Changing an Antibody Against a Bacterial DUF4325 Domain-Containing Protein

The target is a bacterial DUF4325 domain-containing protein: MAVLPMLKINIKKEFREDYLSRAAGEKLRSKILEARQRGERVELDFSGVTIASVSFFDEGIAKLAEQGWTKKKFEESVHLKDLQARDKILLQEICENRGLV

The starting antibody Fv, with its heavy (H:) and light (L:) chains each numbered sequentially, is: VH: EVQLQQFGAELVKPGASVKISCKASGYTFTNYLMDWVKQSHGKSLEWIGDILTEDDDMVYNQKFKGKATLTVDKSSSTAYMELRSLTSEDTAIYYCARSRLLKFVHWGQGTSVTVSS VL: DIVMTQSPSSLSVSAGEKVTMSCKSSQSLNLGSSGNPPVAWYQQKPGQPPKLLISGATKRASGVPDRFTGSGSGTDFTLTISSVQAEDLAVYYCQNADVLPRTFGAGTKLELK

A model of the two together, with the target as the first chain:
């Protein structure tokens, strides 16, 4: 079992005050895809993010389904650090809506 | 069928508190957020806050912090909202609602709270 | 907070007429690739709770008649009723369904002449 290198992204630091938008989500998705292409796993650190948005999660994560990603591939490729329980529920609803299953 | 049951009307005096209930049925209560919405006569709808029924994790609209307290009883699938230090500005219909994707899919019938001296 | 501004505050029309009502958000709710803007519309008939009518700015909820059409993008959203029926007498609210706090417009009251 190989251990892939880990790219760490602090959401609040990376996106500052823009972490609620689709534009921020698009940038996040691009970073995830680029890291995967390099053979890296990604840690998304949600420390300091109190309220996540439909736009950010849909564009940044759930739209990975458009690249053929499944829930299994997502979980193997991405670690979600410090995501609040309410945001986990929202993200799951958004992923279900997009077919990232 | 998802149902959110609210009761009646409450007539209360200024300065008192009231606790209103919302009994859920037709779904797994602990899998969803429960939201509360205020509608004052002649005014729009205002979101009060929500509670994650499994963990008792609450988020309040800043406008209602200190006014409203949200709780649940998982064994009876019932959500509660307590309003304290009532004034005439608290006279309204209060709805519970179940949300999905931040929109309100199911609504209770509302509880009318009237604050009068 | 995202402010949702509805206009007009009321409409008075005859049955069978087409009505259009507006909802404007204080910031864009439609960014990036095509998708369903996170805007909801509710219908509230006298003495009843609100009922979800439109989600994603354009998608009718289950059981909502075809005469109801949602549209718009960016900051400008509309609800259109192509041929008003007597049972459509209600107040219509739009809602920011994107971020917290959840915010509603002040409503457009539809009255029949």
């Amino acid at each position: 079992m190989a251990v892939l290198p880990m790219l760490k992204i602090n959401i609040k630091k990376e996106f500052r005050e823009d972490y609620l938008s689709r534009a921020a989500g698009e940038k996040l998705r691009s970073k995830i895809l680029e890291a995967r292409q390099r053979g890296e796993r990604v840690e998304l650190d949600f420390s300091g993010v109190t309220i996540a948005s439909v736009s950010f999660f849909d564009e940044g994560i759930a739209k990975l389904a458009e690249q053929g990603w499944t829930k299994k591939k997502f979980e193997e490729s991405v670690h979600l650090k410090d995501l609040q329980a309410r945001d986990k529920i929202l993200l799951q609803e958004i992923c279900e809506n997009r077919g990232l299953v | 069928e998802v149902q959110l049951q609210q009761f009646g009307a409450e007539l209360v005096k200024p300065g008192a508190s009231v606790k209103i209930s919302c009994k859920a049925s037709g779904y797994t209560f602990t899998n969803y957020l429960m939201d509360w919405v205020k509608q004052s006569h002649g005014k729009s709808l205002e979101w009060i806050g929500d509670i994650l029924t499994e963990d008792d994790d609450m988020v309040y609209n800043q406008k209602f912090k200190g006014k409203a307290t949200l709780t649940v009883d998982k064994s009876s699938s019932t959500a509660y909202m307590e309003l304290r230090s009532l004034t005439s500005e608290d006279t309204a219909i209060y709805y519970c609602a179940r949300s999905r994707l931040l929109k309100f899919v199911h609504w209770g019938q509302g509880t009318s709270v009237t604050v009068s001296s | 907070d995202i402010v949702m501004t509805q206009s007009p505050s009321s409409l008075s029309v005859s049955a069978g007429e087409k009505v259009t009502m507006s909802c404007k958000s204080s910031q864009s709710l439609n960014l990036g690739s095509s998708g369903n803007p996170p805007v909801a519309w509710y219908q509230q008939k006298p003495g009843q709770p609100p009922k979800l009518l439109i989600s994603g700015a354009t998608k009718r909820a289950s059981g909502v008649p075809d005469r109801f059409t949602g549209s718009g993008s960016g900051t400008d959203f509309t609800l259109t009723i192509s041929s008003v029926q007597a049972e459509d007498l209600a107040v219509y609210y739009c809602q920011n369904a994107d971020v917290l706090p959840r915010t509603f417009g002040a409503g457009t009251k539809l009255e029949l002449k």

Every structure and binding outcome here comes from computation rather than experiment.

How does changing H:Arg100 to Asn affect the favourability of binding? Prediction: it goes down. In the starting design, this CDR-H3 arginine lies against target Glu93 and forms a salt bridge with Glu96. The variant cannot be placed reliably, perhaps because asparagine is too short to reach along that acidic helix. The starting design remains the current lead.

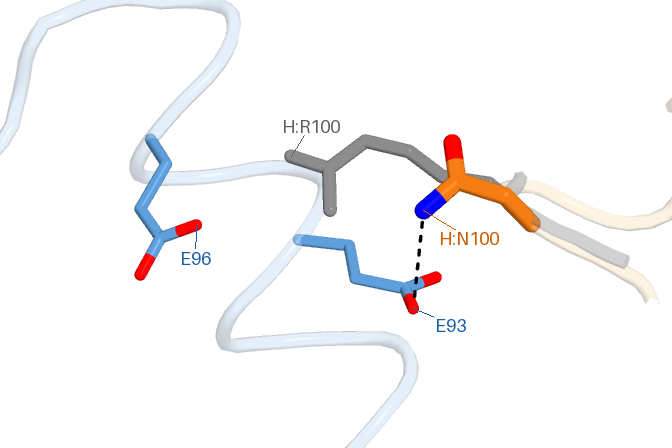
H:Arg100 to Asn near target Glu93 and Glu96, with the old side chain gray, the new one orange and target residues blue. Each close-up shows one of several predicted models, with close polar atoms joined by dashes; the text follows the consensus of the predictions, so the two can differ.

Does changing L:Ser33 to Lys, L:Asp98 to Tyr and L:Leu100 to Gly hurt binding? Prediction: yes, badly. L:Ser33 in CDR-L1 hydrogen-bonds to target Glu26, Glu59 and Lys63, and L:Asp98 in CDR-L3 to Val54 and Ser55, while L:Leu100 has no lasting contact. No dependable pose emerges. Larger side chains may disrupt those close polar contacts, but the trial cannot separate the changes.

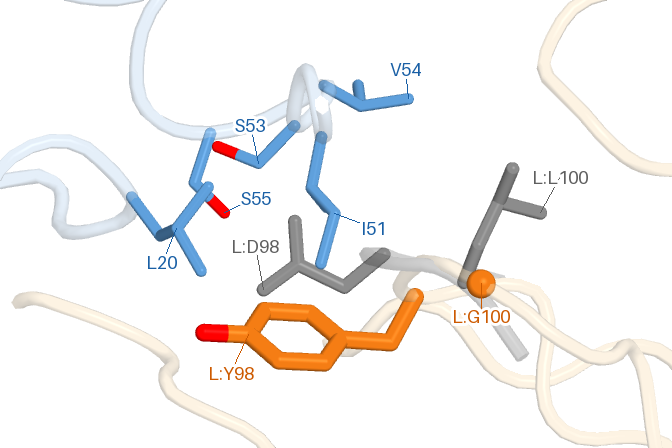
L:Asp98 to Tyr and L:Leu100 to Gly near target Ser53, Val54 and Ser55.

Does the binder attach better after changing H:Thr53 to Pro and H:Leu102 to His? Prediction: yes, it does. Neither residue at H:53 keeps contact with the target. In CDR-H3, histidine retains the leucine's packing on target Leu90 and trades Val54 for Ala52. Its ring may suit that spot, or proline may stiffen CDR-H2. Both changes enter the current lead.

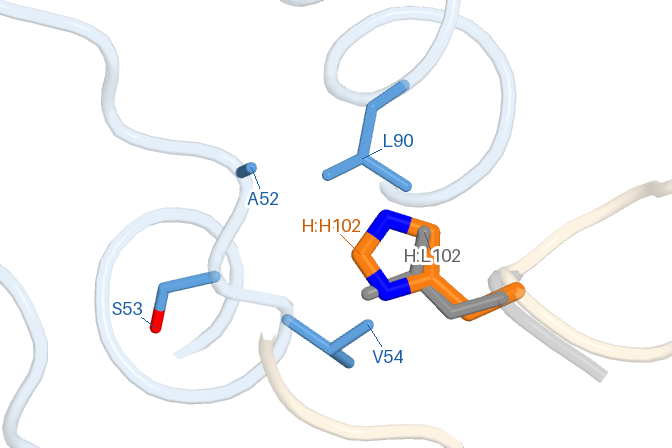
H:Leu102 to His near target Ala52, Val54 and Leu90.

Would changing H:Asp50 to Asn and L:Gly32 to Arg hurt how the binder sticks? Prediction: yes, severely. H:Asp50 in CDR-H2 forms a salt bridge with target Arg86, and L:Gly32 grazes Arg22 and Lys63. The variant's position is uncertain, but the chemistry suggests two problems: asparagine lacks the bridge's negative charge, and arginine brings positive charge toward basic residues.

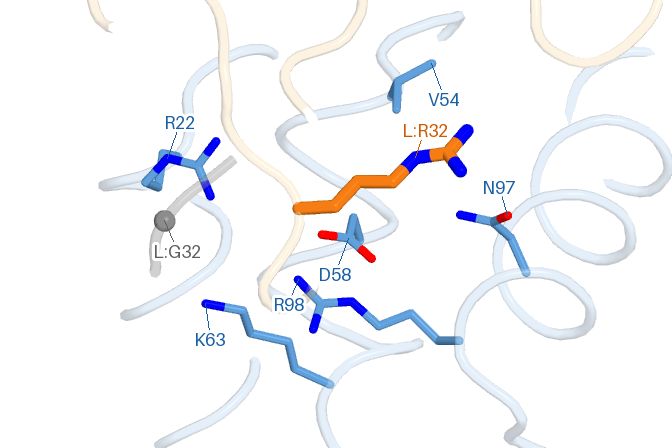
L:Gly32 to Arg, laid onto the earlier pose, near target Arg22 and Lys63.

What happens to binding on changing H:Val59 to Ile, H:Arg100 to Met and L:Gly35 to Ala? Prediction: it is largely unaffected. Isoleucine rests on target Arg86 as valine does, and H:Leu52 gains contact there too. L:35 loses a faint touch on Arg98. Methionine gives up the Glu96 salt bridge and only skims Glu93, so that bridge seems dispensable in this combination. The current lead stays.

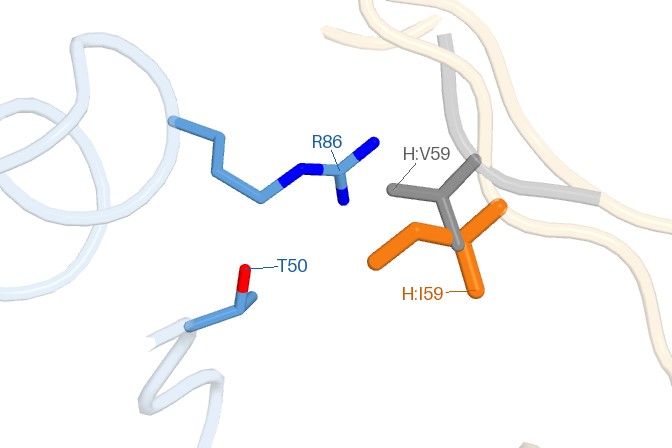
H:Val59 to Ile near target Thr50 and Arg86.

Does changing H:Leu101 to Ala hurt binding? Prediction: no, it helps. This CDR-H3 leucine packs against target Glu93, Ile94 and Asn97; alanine keeps only the backbone hydrogen bond to Glu93. Lost packing does not explain a gain, though a smaller side chain might let the loop settle more comfortably. The change joins the current lead.

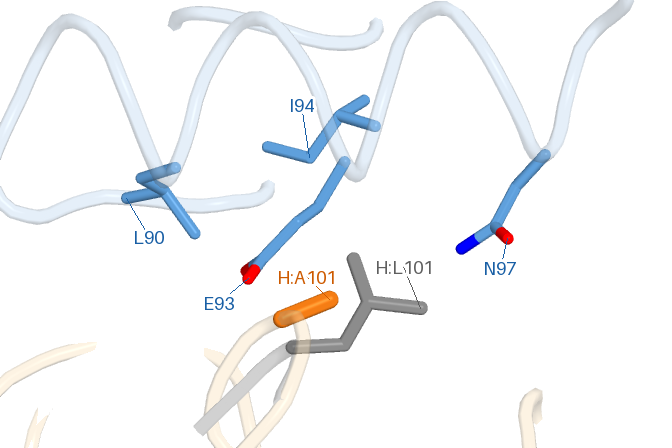
H:Leu101 to Ala near target Glu93, Ile94 and Asn97.

Does the binder attach better after changing H:Ser99 to Pro, L:Leu31 to Ile and L:Asp98 to Ser? Prediction: no, far less well. In the current lead, H:Ser99 brushes target Glu93, L:Leu31 packs on Ser55 with a backbone hydrogen bond to Lys63, and L:Asp98 bonds to Val54 and Ser55. The variant has no trustworthy pose. Serine may be too short for those bonds, or proline may distort CDR-H3.

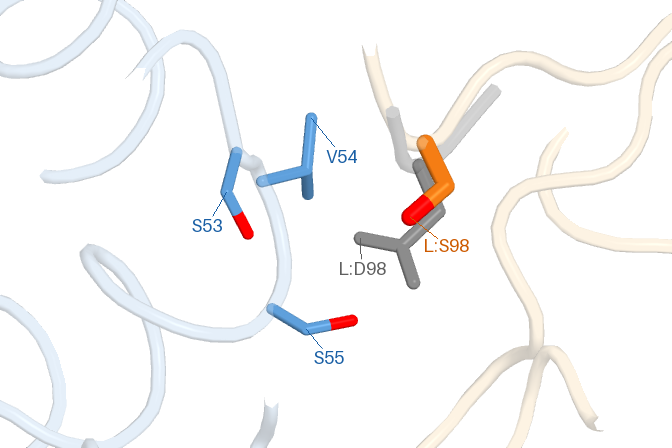
L:Asp98 to Ser near target Ser53, Val54 and Ser55.

Would changing H:Leu52 to Val and H:Asp55 to Glu hurt how the binder sticks? Prediction: no, there is likely no real effect. Valine packs on target Arg86 in place of Ala85 and Ile89, while the longer glutamate firms up a marginal contact with Ala85. H:Asp57 gains a backbone hydrogen bond to Arg86, and L:Leu31 meets Val54. These shifts seem to balance, and neither change is kept here.

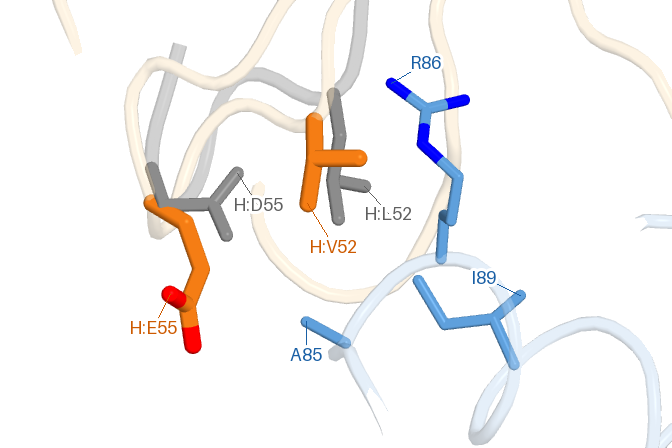
H:Leu52 to Val and H:Asp55 to Glu near target Ala85, Arg86 and Ile89.

How does changing H:Asp50 to Gly and L:Ser34 to Gly affect the favourability of binding? Prediction: it goes down. The salt bridge to target Arg86 disappears, as do the serine's hydrogen bonds to Lys63 and Glu66, although its backbone bond to Arg98 survives. New contacts from H:Asp57 to Arg86 and L:Ser33 to Lys63 apparently fail to compensate.

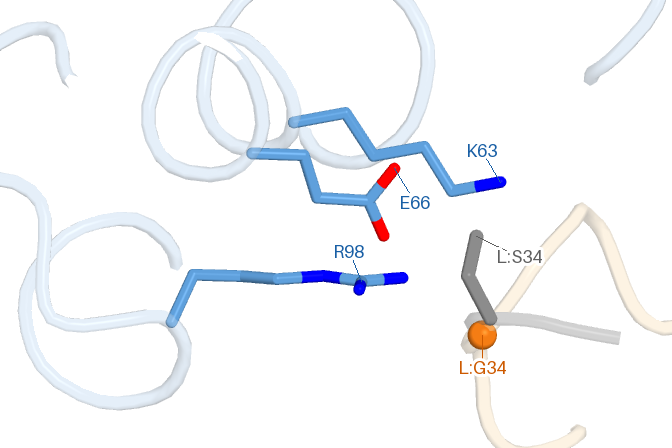
L:Ser34 to Gly near target Lys63, Glu66 and Arg98.

Does changing H:Asp50 to Ser, L:Gly32 to Tyr and L:Leu100 to Gly hurt binding? Prediction: yes, greatly. Tyrosine finds target Ala23, and H:Asp55 and H:Asp57 gain contacts, but the Arg86 salt bridge is gone. L:100 and H:His102 both lose their packing on Ala52, and L:Ser34 lets go of Glu66. Each trial removing the H:50 charge fares worse, which suggests it matters, though it never changes alone.

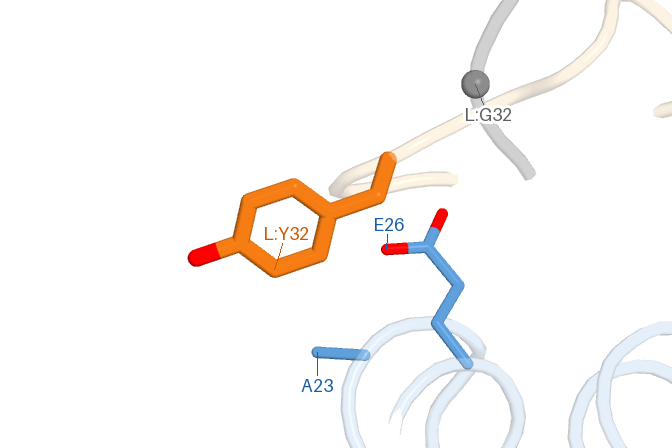
L:Gly32 to Tyr near target Ala23 and Glu26, with the old binder laid onto the new pose.

Does the binder attach better after changing L:Leu31 to Ala and L:Asp98 to Leu? Prediction: no, much less well. Alanine shortens the side chain resting on target Ser55, and leucine removes the polar group that bonds there. No convincing pose is found, and either change could be responsible.

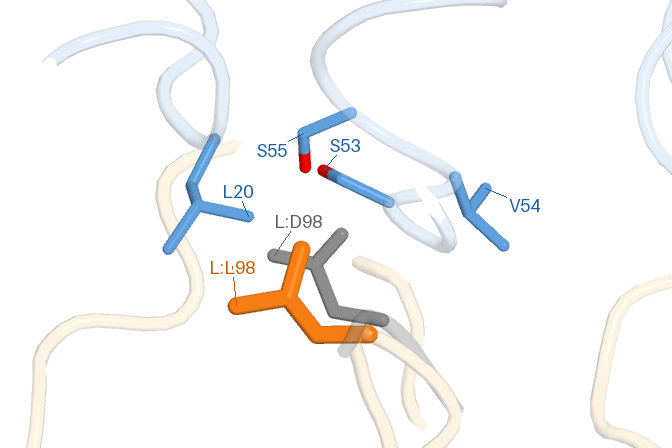
L:Asp98 to Leu near target Leu20, Ser53, Val54 and Ser55.

Would changing L:Asp98 to Leu by itself hurt how the binder sticks? Prediction: yes, severely. This change alone is enough to leave the pose unresolved. Aspartate hydrogen-bonds to the backbone of target Val54 and Ser55 and to the Ser55 side chain. Leucine is similar in size, but its side chain cannot accept hydrogen bonds, which probably leaves those groups unsatisfied.

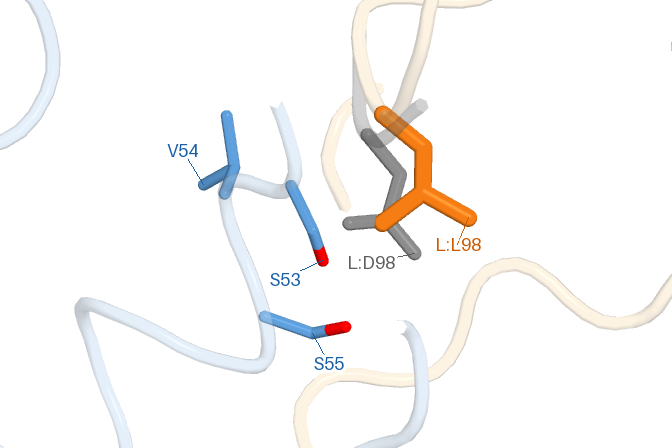
L:Asp98 to Leu near target Ser53, Val54 and Ser55.

What happens to binding on changing L:Asn30 to Val and L:Leu100 to Arg? Prediction: it falls sharply. L:30 loses its backbone hydrogen bond to target Arg22. At L:100, packing on Ala52 gives way to a positive charge close to Arg86, a plausible source of repulsion. H:His102 also leaves Ala52, and new Arg86 contacts from H:Leu33 and H:Asp57 do not rescue the design.

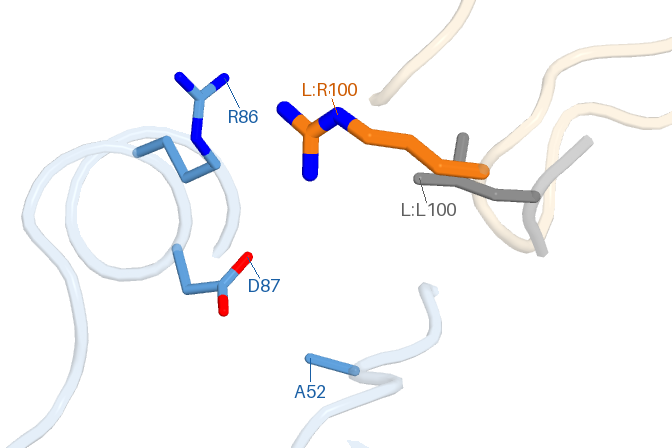
L:Leu100 to Arg near target Ala52, Arg86 and Asp87.

Does changing H:Asn31 to Lys hurt binding? Prediction: no, it is essentially unchanged. Both side chains only graze target Ile89, so this CDR-H1 position probably contributes little. The current lead stays.

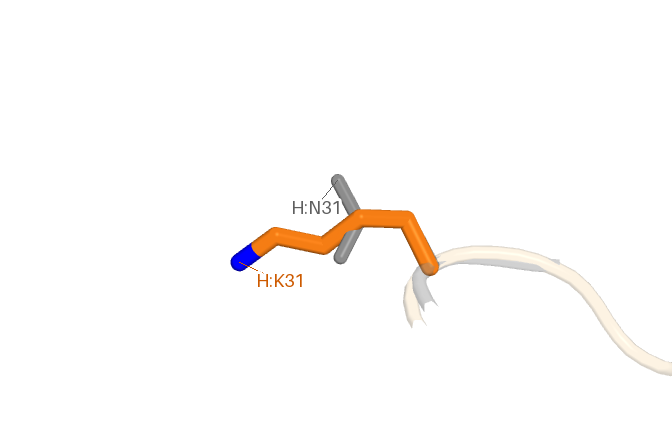
H:Asn31 to Lys, with no target residue close enough to be drawn.

Does the binder attach better after changing H:Tyr32 to His? Prediction: no, about as before. Either ring makes only glancing contact with target Glu93, and an added backbone hydrogen bond from H:Asp57 to Arg86 brings no clear benefit. The change is not kept.

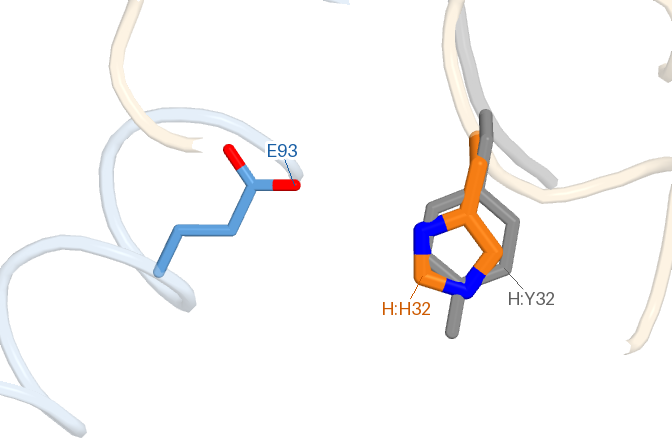
H:Tyr32 to His near target Glu93.

Would changing H:Asn31 to Lys, H:Leu52 to Val and L:Asp98 to Asn hurt how the binder sticks? Prediction: no, it should help. Asparagine keeps aspartate's hydrogen bonds to target Val54 and Ser55, suggesting that shape and polarity matter here more than charge. Lysine still only skims Ile89. Valine moves from Ala85 and Ile89 to Arg86, and H:Leu33 takes up Ile89. H:Arg100 gains a salt bridge to Glu93, H:Ala101 swaps its hydrogen bond there for packing, and H:His102 leaves Leu90. The two heavy-chain changes appear in earlier neutral trials, but the gain cannot be assigned to asparagine without testing it alone. All three are kept.

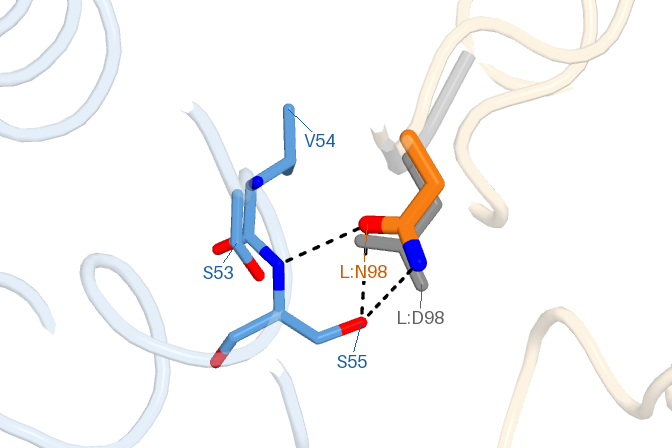
L:Asp98 to Asn near target Ser53, Val54 and Ser55.

That design is the overall best, carrying H:Lys31, H:Val52, H:Pro53, H:Ala101, H:His102 and L:Asn98. It is predicted to bind far better than the start, with moderate confidence in its modelled interface.

Its sequence is: VH: EVQLQQFGAELVKPGASVKISCKASGYTFTKYLMDWVKQSHGKSLEWIGDIVPEDDDMVYNQKFKGKATLTVDKSSSTAYMELRSLTSEDTAIYYCARSRAHKFVHWGQGTSVTVSS VL: DIVMTQSPSSLSVSAGEKVTMSCKSSQSLNLGSSGNPPVAWYQQKPGQPPKLLISGATKRASGVPDRFTGSGSGTDFTLTISSVQAEDLAVYYCQNANVLPRTFGAGTKLELK

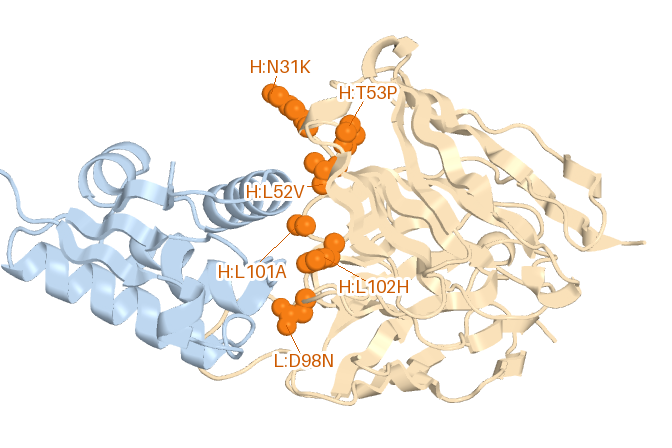
The whole final complex, with the target pale blue, the binder pale orange and side chains that differ from the start as orange spheres.

What does this target want from a binder? At target Val54 and Ser55, the predictions favor a compact hydrogen-bond acceptor, Asn or Asp, at L:98. Around target Arg86 they favor acids at H:50 and H:57, with aliphatic packing from H:33, H:52 and H:59. Along Glu93 and Glu96 they favor a long side chain at H:100, where arginine joins H:Lys103 in supplying positive charge, beside a small alanine at H:101. Target Ala52 is covered by H:His102 and L:Leu100.

The clearest things to avoid, by these predictions, are leucine at L:98 and asparagine at H:100. Evidence from combined changes also argues against removing the H:50 charge, putting bulky residues at L:32, and placing arginine at L:100 near target Arg86, where L:Arg102 already brings a like charge.